Designing a minibinder for a DUF2020 domain

The target is a DUF2020 domain-containing protein from Longimycelium tulufanense.

Target sequence: MASPGERPTPPDTAAATAVELPAEPKPERDGPCPYLETKFVAEANGQKVGTVKVSADKPHPTCFFTGLDGKEQLRSRVYVGDPGVARELVDQAAPVSESSKAELTGGWKGGRMPTSNGSVFAVAKDGKAVVITSNQETTFKAQRIAQKVIAKLGL

Starting binder sequence: QPDDSPEELLELFLEYSGVEPNERELRAFFRSFLRALGLSDEEVARLVSSMSVAEILRFMREWYRRRRQ

Folding the sequences together gives this model.
Amino acid sequence: MASPGERPTPPDTAAATAVELPAEPKPERDGPCPYLETKFVAEANGQKVGTVKVSADKPHPTCFFTGLDGKEQLRSRVYVGDPGVARELVDQAAPVSESSKAELTGGWKGGRMPTSNGSVFAVAKDGKAVVITSNQETTFKAQRIAQKVIAKLGL
Amino acid sequence: QPDDSPEELLELFLEYSGVEPNERELRAFFRSFLRALGLSDEEVARLVSSMSVAEILRFMREWYRRRRQ
């Protein structure tokens, strides 16, 4: 008569690392970004864009926007797949211990924070994640870009 | 680095600040806003460090109101 009402905490606490994360995206070919217009990014992030590269990821590539000085201004990563992976990608980009809460209409939740090189805005919903990394200090620019990504892709 | 217009920054603030912004996020935003107004890095640092959250919000509200007239 051992444990009638006890629910163990999920037995997977020690196995929380069982979720296999996708490889970090790499710039592999020239743009344009299929879901973010270069003019929009330049206006929203407040800088002229020089080069756009995209990764090979499916269904949506990561887009890399580089300024005229050759430095990265903005990176937009979109994941569609496993809900646990989506949450982990957000948590890696904006760790709970270091970030403020981020939310977008439609049930998107995650984190936002300044970084040493600018800021990050990262949100997930179900098996989808959008992670925007910007060289701009305010997270509001990254937030606007995240909203545009979600709208363009019908996420 | 090119700056946004202060009008565009305030439109972003109004559109996306419906969640309670923490003080760190508000101060990061205010630095961007002051730079868009043309203030030097030294002036921006001084104002951001010396102003309370309430003073920052009042400053931006009054600036926006003047622009509308």

All structures and binding outcomes here come from computer prediction, and none has been measured.

1. What do P2->S, in the binder's N-terminal loop, and L9->E and L12->Y, in its first helix, do together? The mutant underperforms in silico. Neither it nor the starting binder is placed reliably on the target, so there are no contacts to explain the difference.

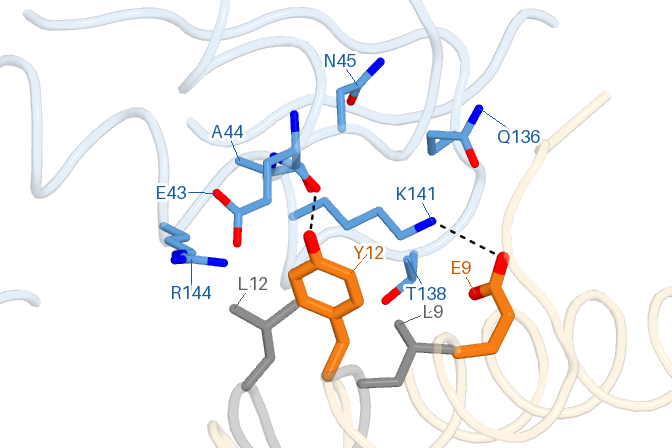
L12->Y and L9->E near target T138, K141 and R144, with old side chains gray, new ones orange and target residues blue. Here and below, any dashes link polar atoms that lie close in one sampled model; only those that persist from model to model count as bonds in the text.

2. How does D3->F, in the N-terminal loop, fare? It is expected to enhance affinity. The binder now takes up a defined position, with F3 resting against target A42, E43 and G46. Trading a carboxylate for a ring may supply nonpolar contact and avoid repulsion from E43. This mutant becomes the parent sequence.

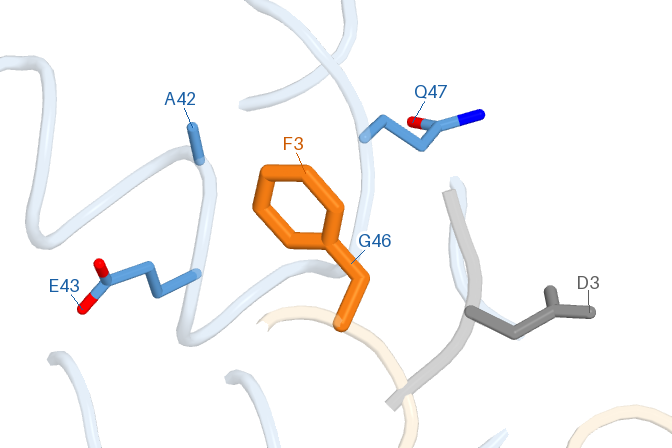
D3->F with target A42, E43, G46 and Q47.

3. What does L9->E do by itself? The mutant is a far poorer predicted binder. L9 only grazes target K141, and although glutamate could in principle pair with that lysine, the model can no longer place the binder. So light a contact does not explain so large a loss.

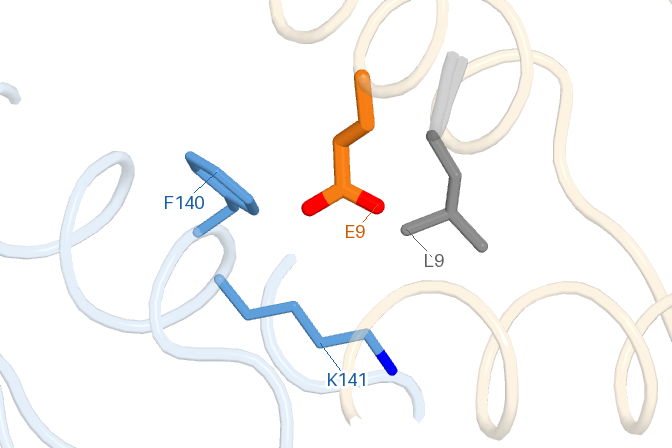
L9->E with target F140 and K141.

4. What follows from R35->L, in the second helix? The modelled interface deteriorates sharply. Binder R35 forms a salt bridge with target E137, which leucine cannot do, and the docking becomes uncertain. The charge pair appears to help hold this parent sequence in place.

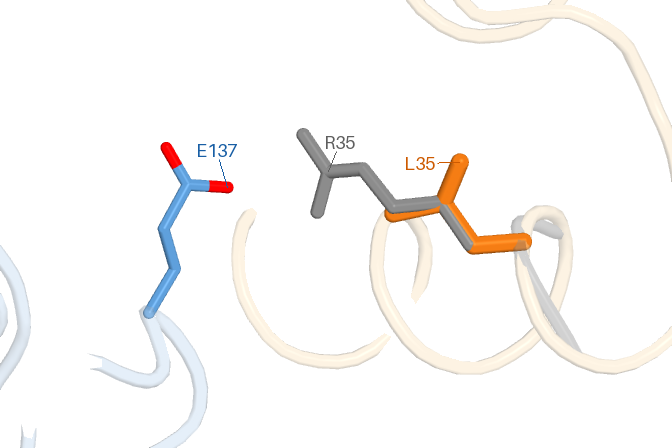
R35->L with target E137.

5. And A28->N, earlier in the same helix? This edit is expected to reduce affinity greatly. Binder A28 fits against target P114 and E137, whereas the mutant finds no dependable position. Asparagine is larger, polar and less suited to a helix, so it probably disturbs a close fit.

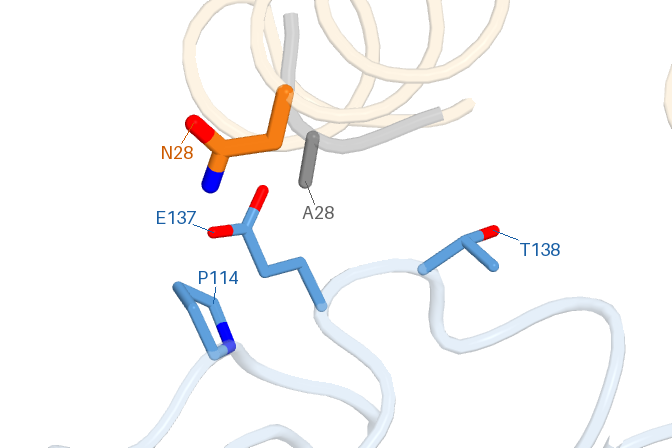
A28->N with target P114, E137 and T138.

6. How do D4->T and S5->T, in the N-terminal loop, combine with E8->A in the first helix? The mutant is predicted to bind more weakly, and its placement is unclear. Of the three original residues, only D4 holds the target steadily, through a salt bridge to K141. That bridge may matter here, but no edit is tested alone.

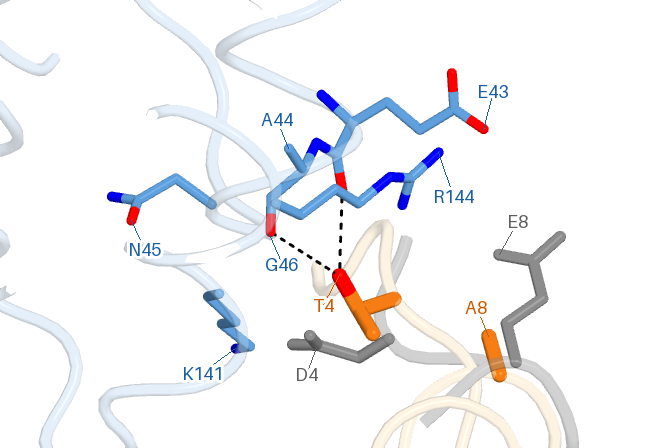
D4->T and E8->A near target G46, K141 and R144.

7. What happens with F3->Y, F13->H and F29->A? The mutant underperforms badly in silico. In the parent sequence, F3 lies against target A42, E43 and G46, F13 meets F140, and F29 meets T138 and F140. Making two rings more polar and removing the third plausibly weakens nonpolar packing, and no clear binding mode remains.

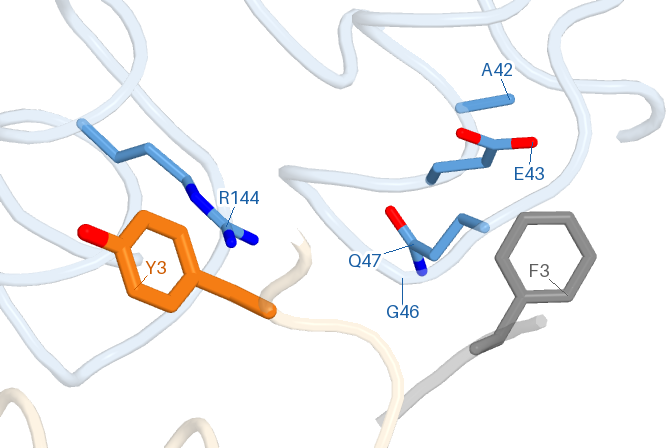
F3->Y with target A42, E43, G46 and Q47.

8. What about L12->M, F29->L and R35->Q? Binding is predicted to be much weaker, with no settled arrangement. Binder L12 normally touches target F140 and K141, and F29 touches T138 and F140. Both positions stay hydrophobic but change shape, while glutamine gives up the salt bridge to E137. Any of these could contribute.

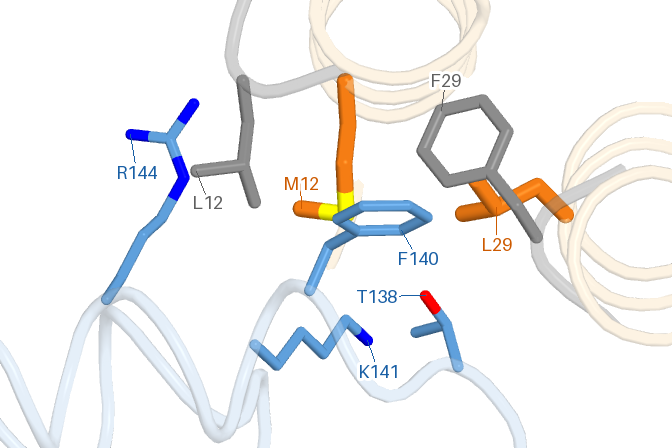
L12->M and F29->L with target T138, F140 and K141.

9. Where do F3->Q, F13->L and S17->P lead? The result is a poorer predicted binder that the model cannot position with assurance. The rings contacting target A42, E43 and G46 and target F140 are both replaced. Binder S17 has no lasting contact, though proline could constrain the loop after the first helix. These effects cannot be separated.

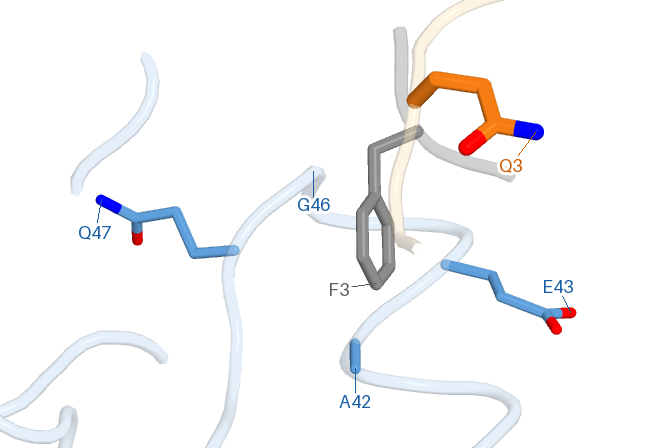
F3->Q with target A42, E43, G46 and Q47.

10. What is the effect of adding one hydroxyl, with F29->Y? The modelled interface deteriorates severely. Binder F29 nestles against target T138 and F140, but with tyrosine the complex is poorly defined. The site may lack room or a hydrogen-bond partner for the hydroxyl.

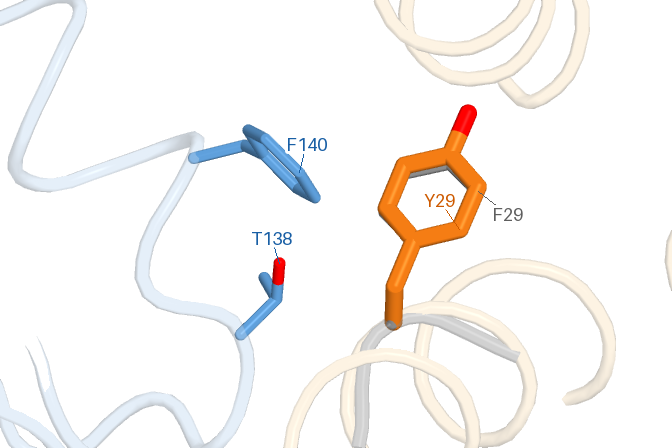
F29->Y with target T138 and F140.

11. How does the binder respond to L12->A, E20->T and F29->A? Affinity is expected to fall steeply, and the binder's location becomes doubtful. Loop residue E20 makes no regular contact, but L12 and F29 both press on target F140. Cutting both back to a methyl group probably leaves that ring underpacked.

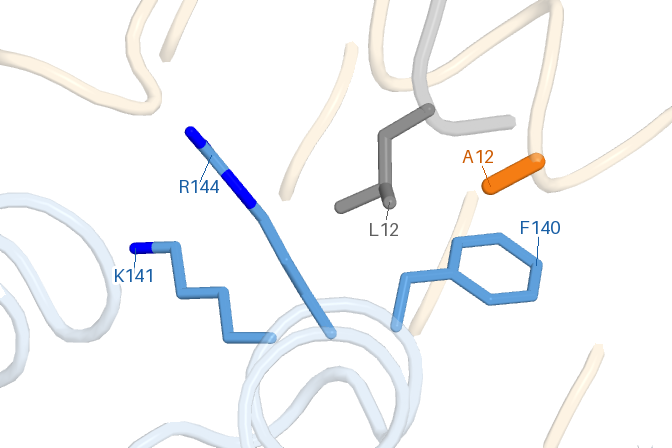
L12->A with target F140, K141 and R144.

12. What does E25->D, in the second helix, change? The mutant is predicted to bind more weakly. Binder E25 lies against target T139 and hydrogen-bonds to it, while the mutant has no trustworthy placement. Aspartate keeps the charge but is one carbon shorter, which suggests that reach matters.

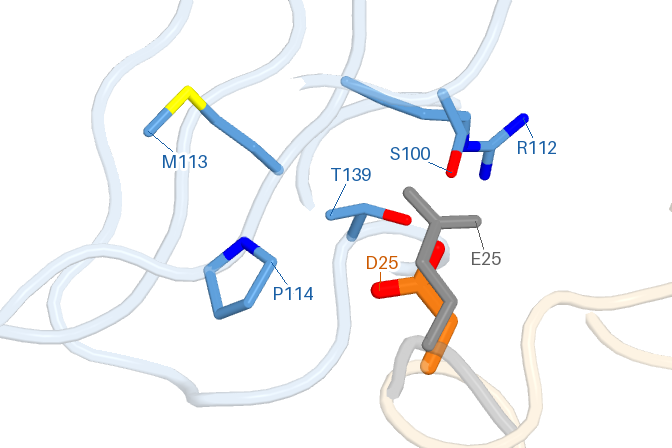
E25->D with target S100, R112, P114 and T139.

13. What comes of combining D4->T, F13->L and P21->L? The mutant outperforms the parent sequence in silico and replaces it. T4 trades the salt bridge to target K141 for a hydrogen bond and close packing, and L13 maintains contact with F140. Loop residue L21 reaches target R112 and F140, where proline made no consistent contact.

Elsewhere, binder P2 gains target Q47, E15 pairs with R144, and V19 joins the group around F140, while F3 loses G46. Fuller coverage of F140 may explain the gain, but no edit can be singled out. D4->T and F13->L each appeared earlier in poorer mutants, so accompanying edits matter.

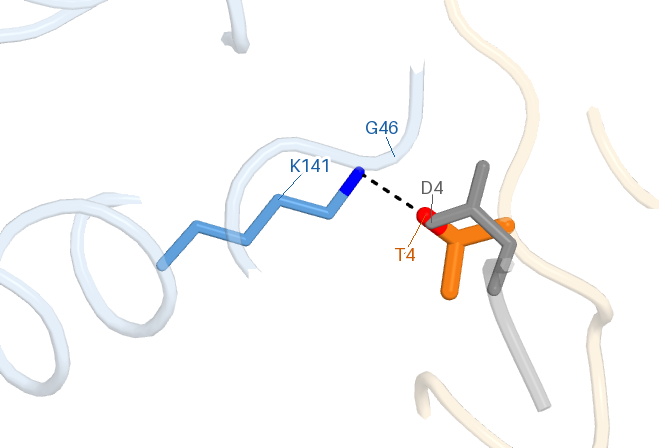
D4->T with target G46 and K141.

14. How do P2->T, T4->Y and F29->L affect this parent sequence? The mutant is a much poorer predicted binder, with no convincing docking. The edits disturb P2's contact with target Q47, T4's hydrogen bond to K141 and F29's fit against T138 and F140. Every mutant that changes F29 has fared badly, though the loop edits may share responsibility here.

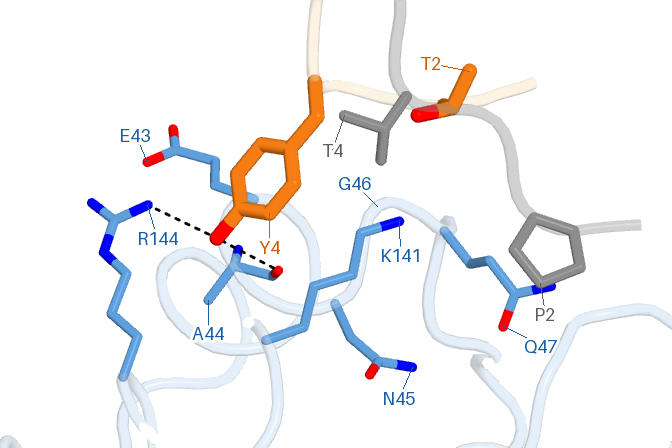
T4->Y and P2->T with target G46, Q47 and K141.

15. What does L12->V do alone? It is expected to reduce affinity substantially. Binder L12 leans on target F140, and with valine the model loses track of where the binder sits. Valine is shorter and branches nearer the backbone, so it may miss the ring or suit the helix less well.

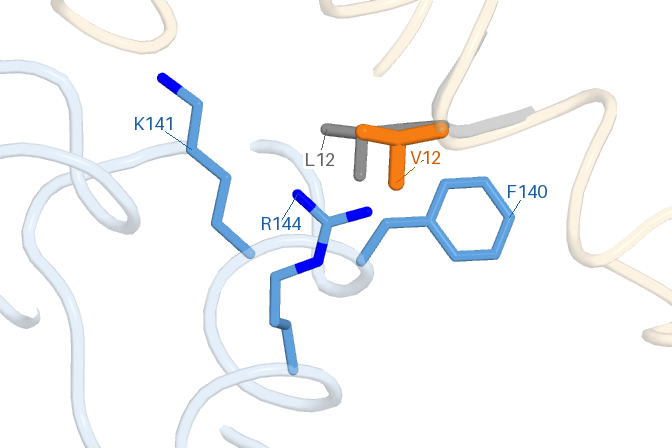
L12->V with target F140, K141 and R144.

16. What results from L12->F, E15->N and R31->L? In silico, the mutant underperforms by a wide margin, and its orientation is unresolved. Two salt bridges become impossible, binder E15 to target R144 and binder R31 to target E137, and a bulkier residue must fit beside F140. Lost charge pairing and crowding are both plausible causes.

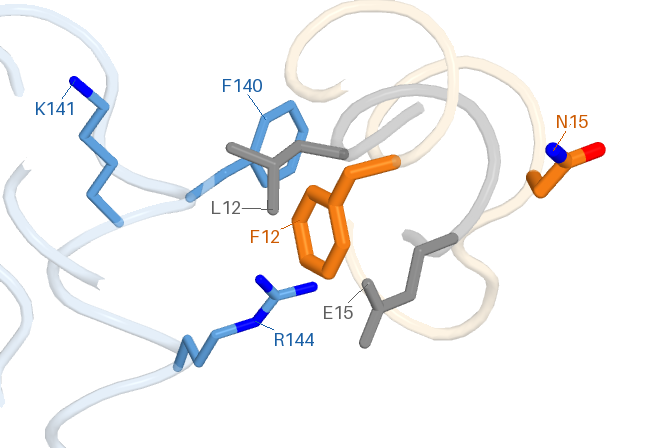
L12->F and E15->N with target F140, K141 and R144.

17. How does E15->D, in the first helix, compare with the parent sequence? The modelled interface deteriorates markedly. E15 pairs with target R144, but D15 holds no target residue consistently, presumably because it is too short. Other contacts shift too: binder Y16 gives up its hydrogen bond to Q147 for one to R112, V19 moves from F140 to K101, and E25 loses P114.

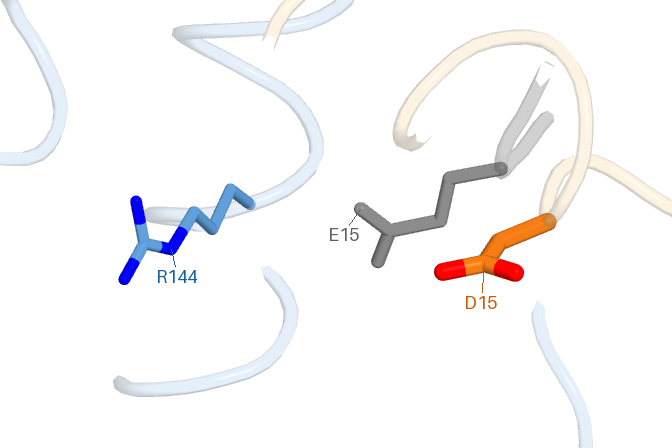
E15->D with target R144.

18. What do E8->A and L9->Y, in the first helix, and S49->A, in the third, produce? The mutant is predicted to bind far more tightly and is carried forward. L9 only brushes target T138 and K141, whereas Y9 lies against K141 and hydrogen-bonds to it. Tyrosine can meet both lysine's hydrocarbon stem and its polar tip, making it the likeliest contributor. Positions 8 and 49 stay clear of steady contact, but the alanines might stabilize their helices, so the credit remains uncertain.

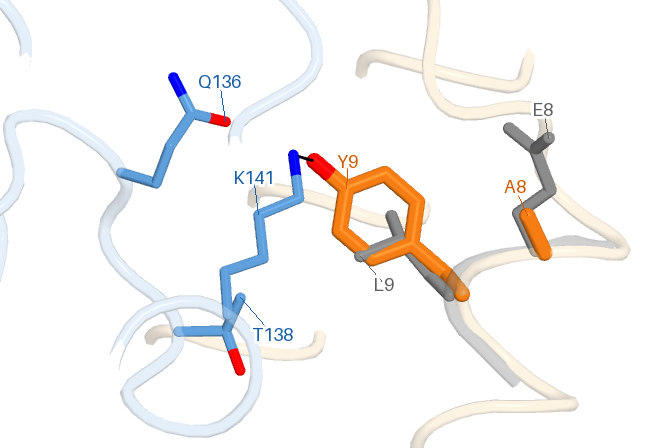
L9->Y and E8->A with target Q136, T138 and K141.

Mutant 18 is the best design overall, a far better predicted binder than the start, with a confidently modelled interface. It carries D3->F, D4->T, E8->A, L9->Y, F13->L, P21->L and S49->A.

Final binder sequence: QPFTSPEAYLELLLEYSGVELNERELRAFFRSFLRALGLSDEEVARLVASMSVAEILRFMREWYRRRRQ

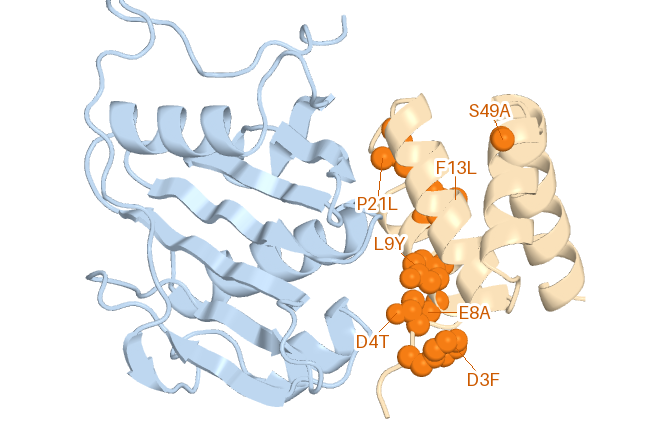
The final complex, with the target pale blue, the binder pale orange and side chains that differ from the start as orange spheres.

What does this target want from a binder? The predictions favor a hydrophobic cluster around target F140, supplied by binder L12, L13, Y16, V19, L21 and F29. Shape appears important, since no mutant replacing L12 or F29 improves on its parent sequence. Beside the cluster, target K141 is well served by T4 and Y9, which each pack against it and form a hydrogen bond. A28 seems to need to stay small against target P114 and E137.

Around this core, the predictions favor long polar and charged side chains. Binder E15 pairs with target R144, E25 with R112 and S100, and R31 with E137. Y16 hydrogen-bonds to Q147, and R24 to the backbone of E98 and P114. At the N-terminus, Q1 meets target K48, and P2 covers A42, G46 and Q47. F3 and R35 help in earlier models and are retained, although neither is among the final contacts.

The predictions argue against shortening E15 or E25 to aspartate, and against glutamate at 9, valine at 12, asparagine at 28, tyrosine at 29 or leucine at 35.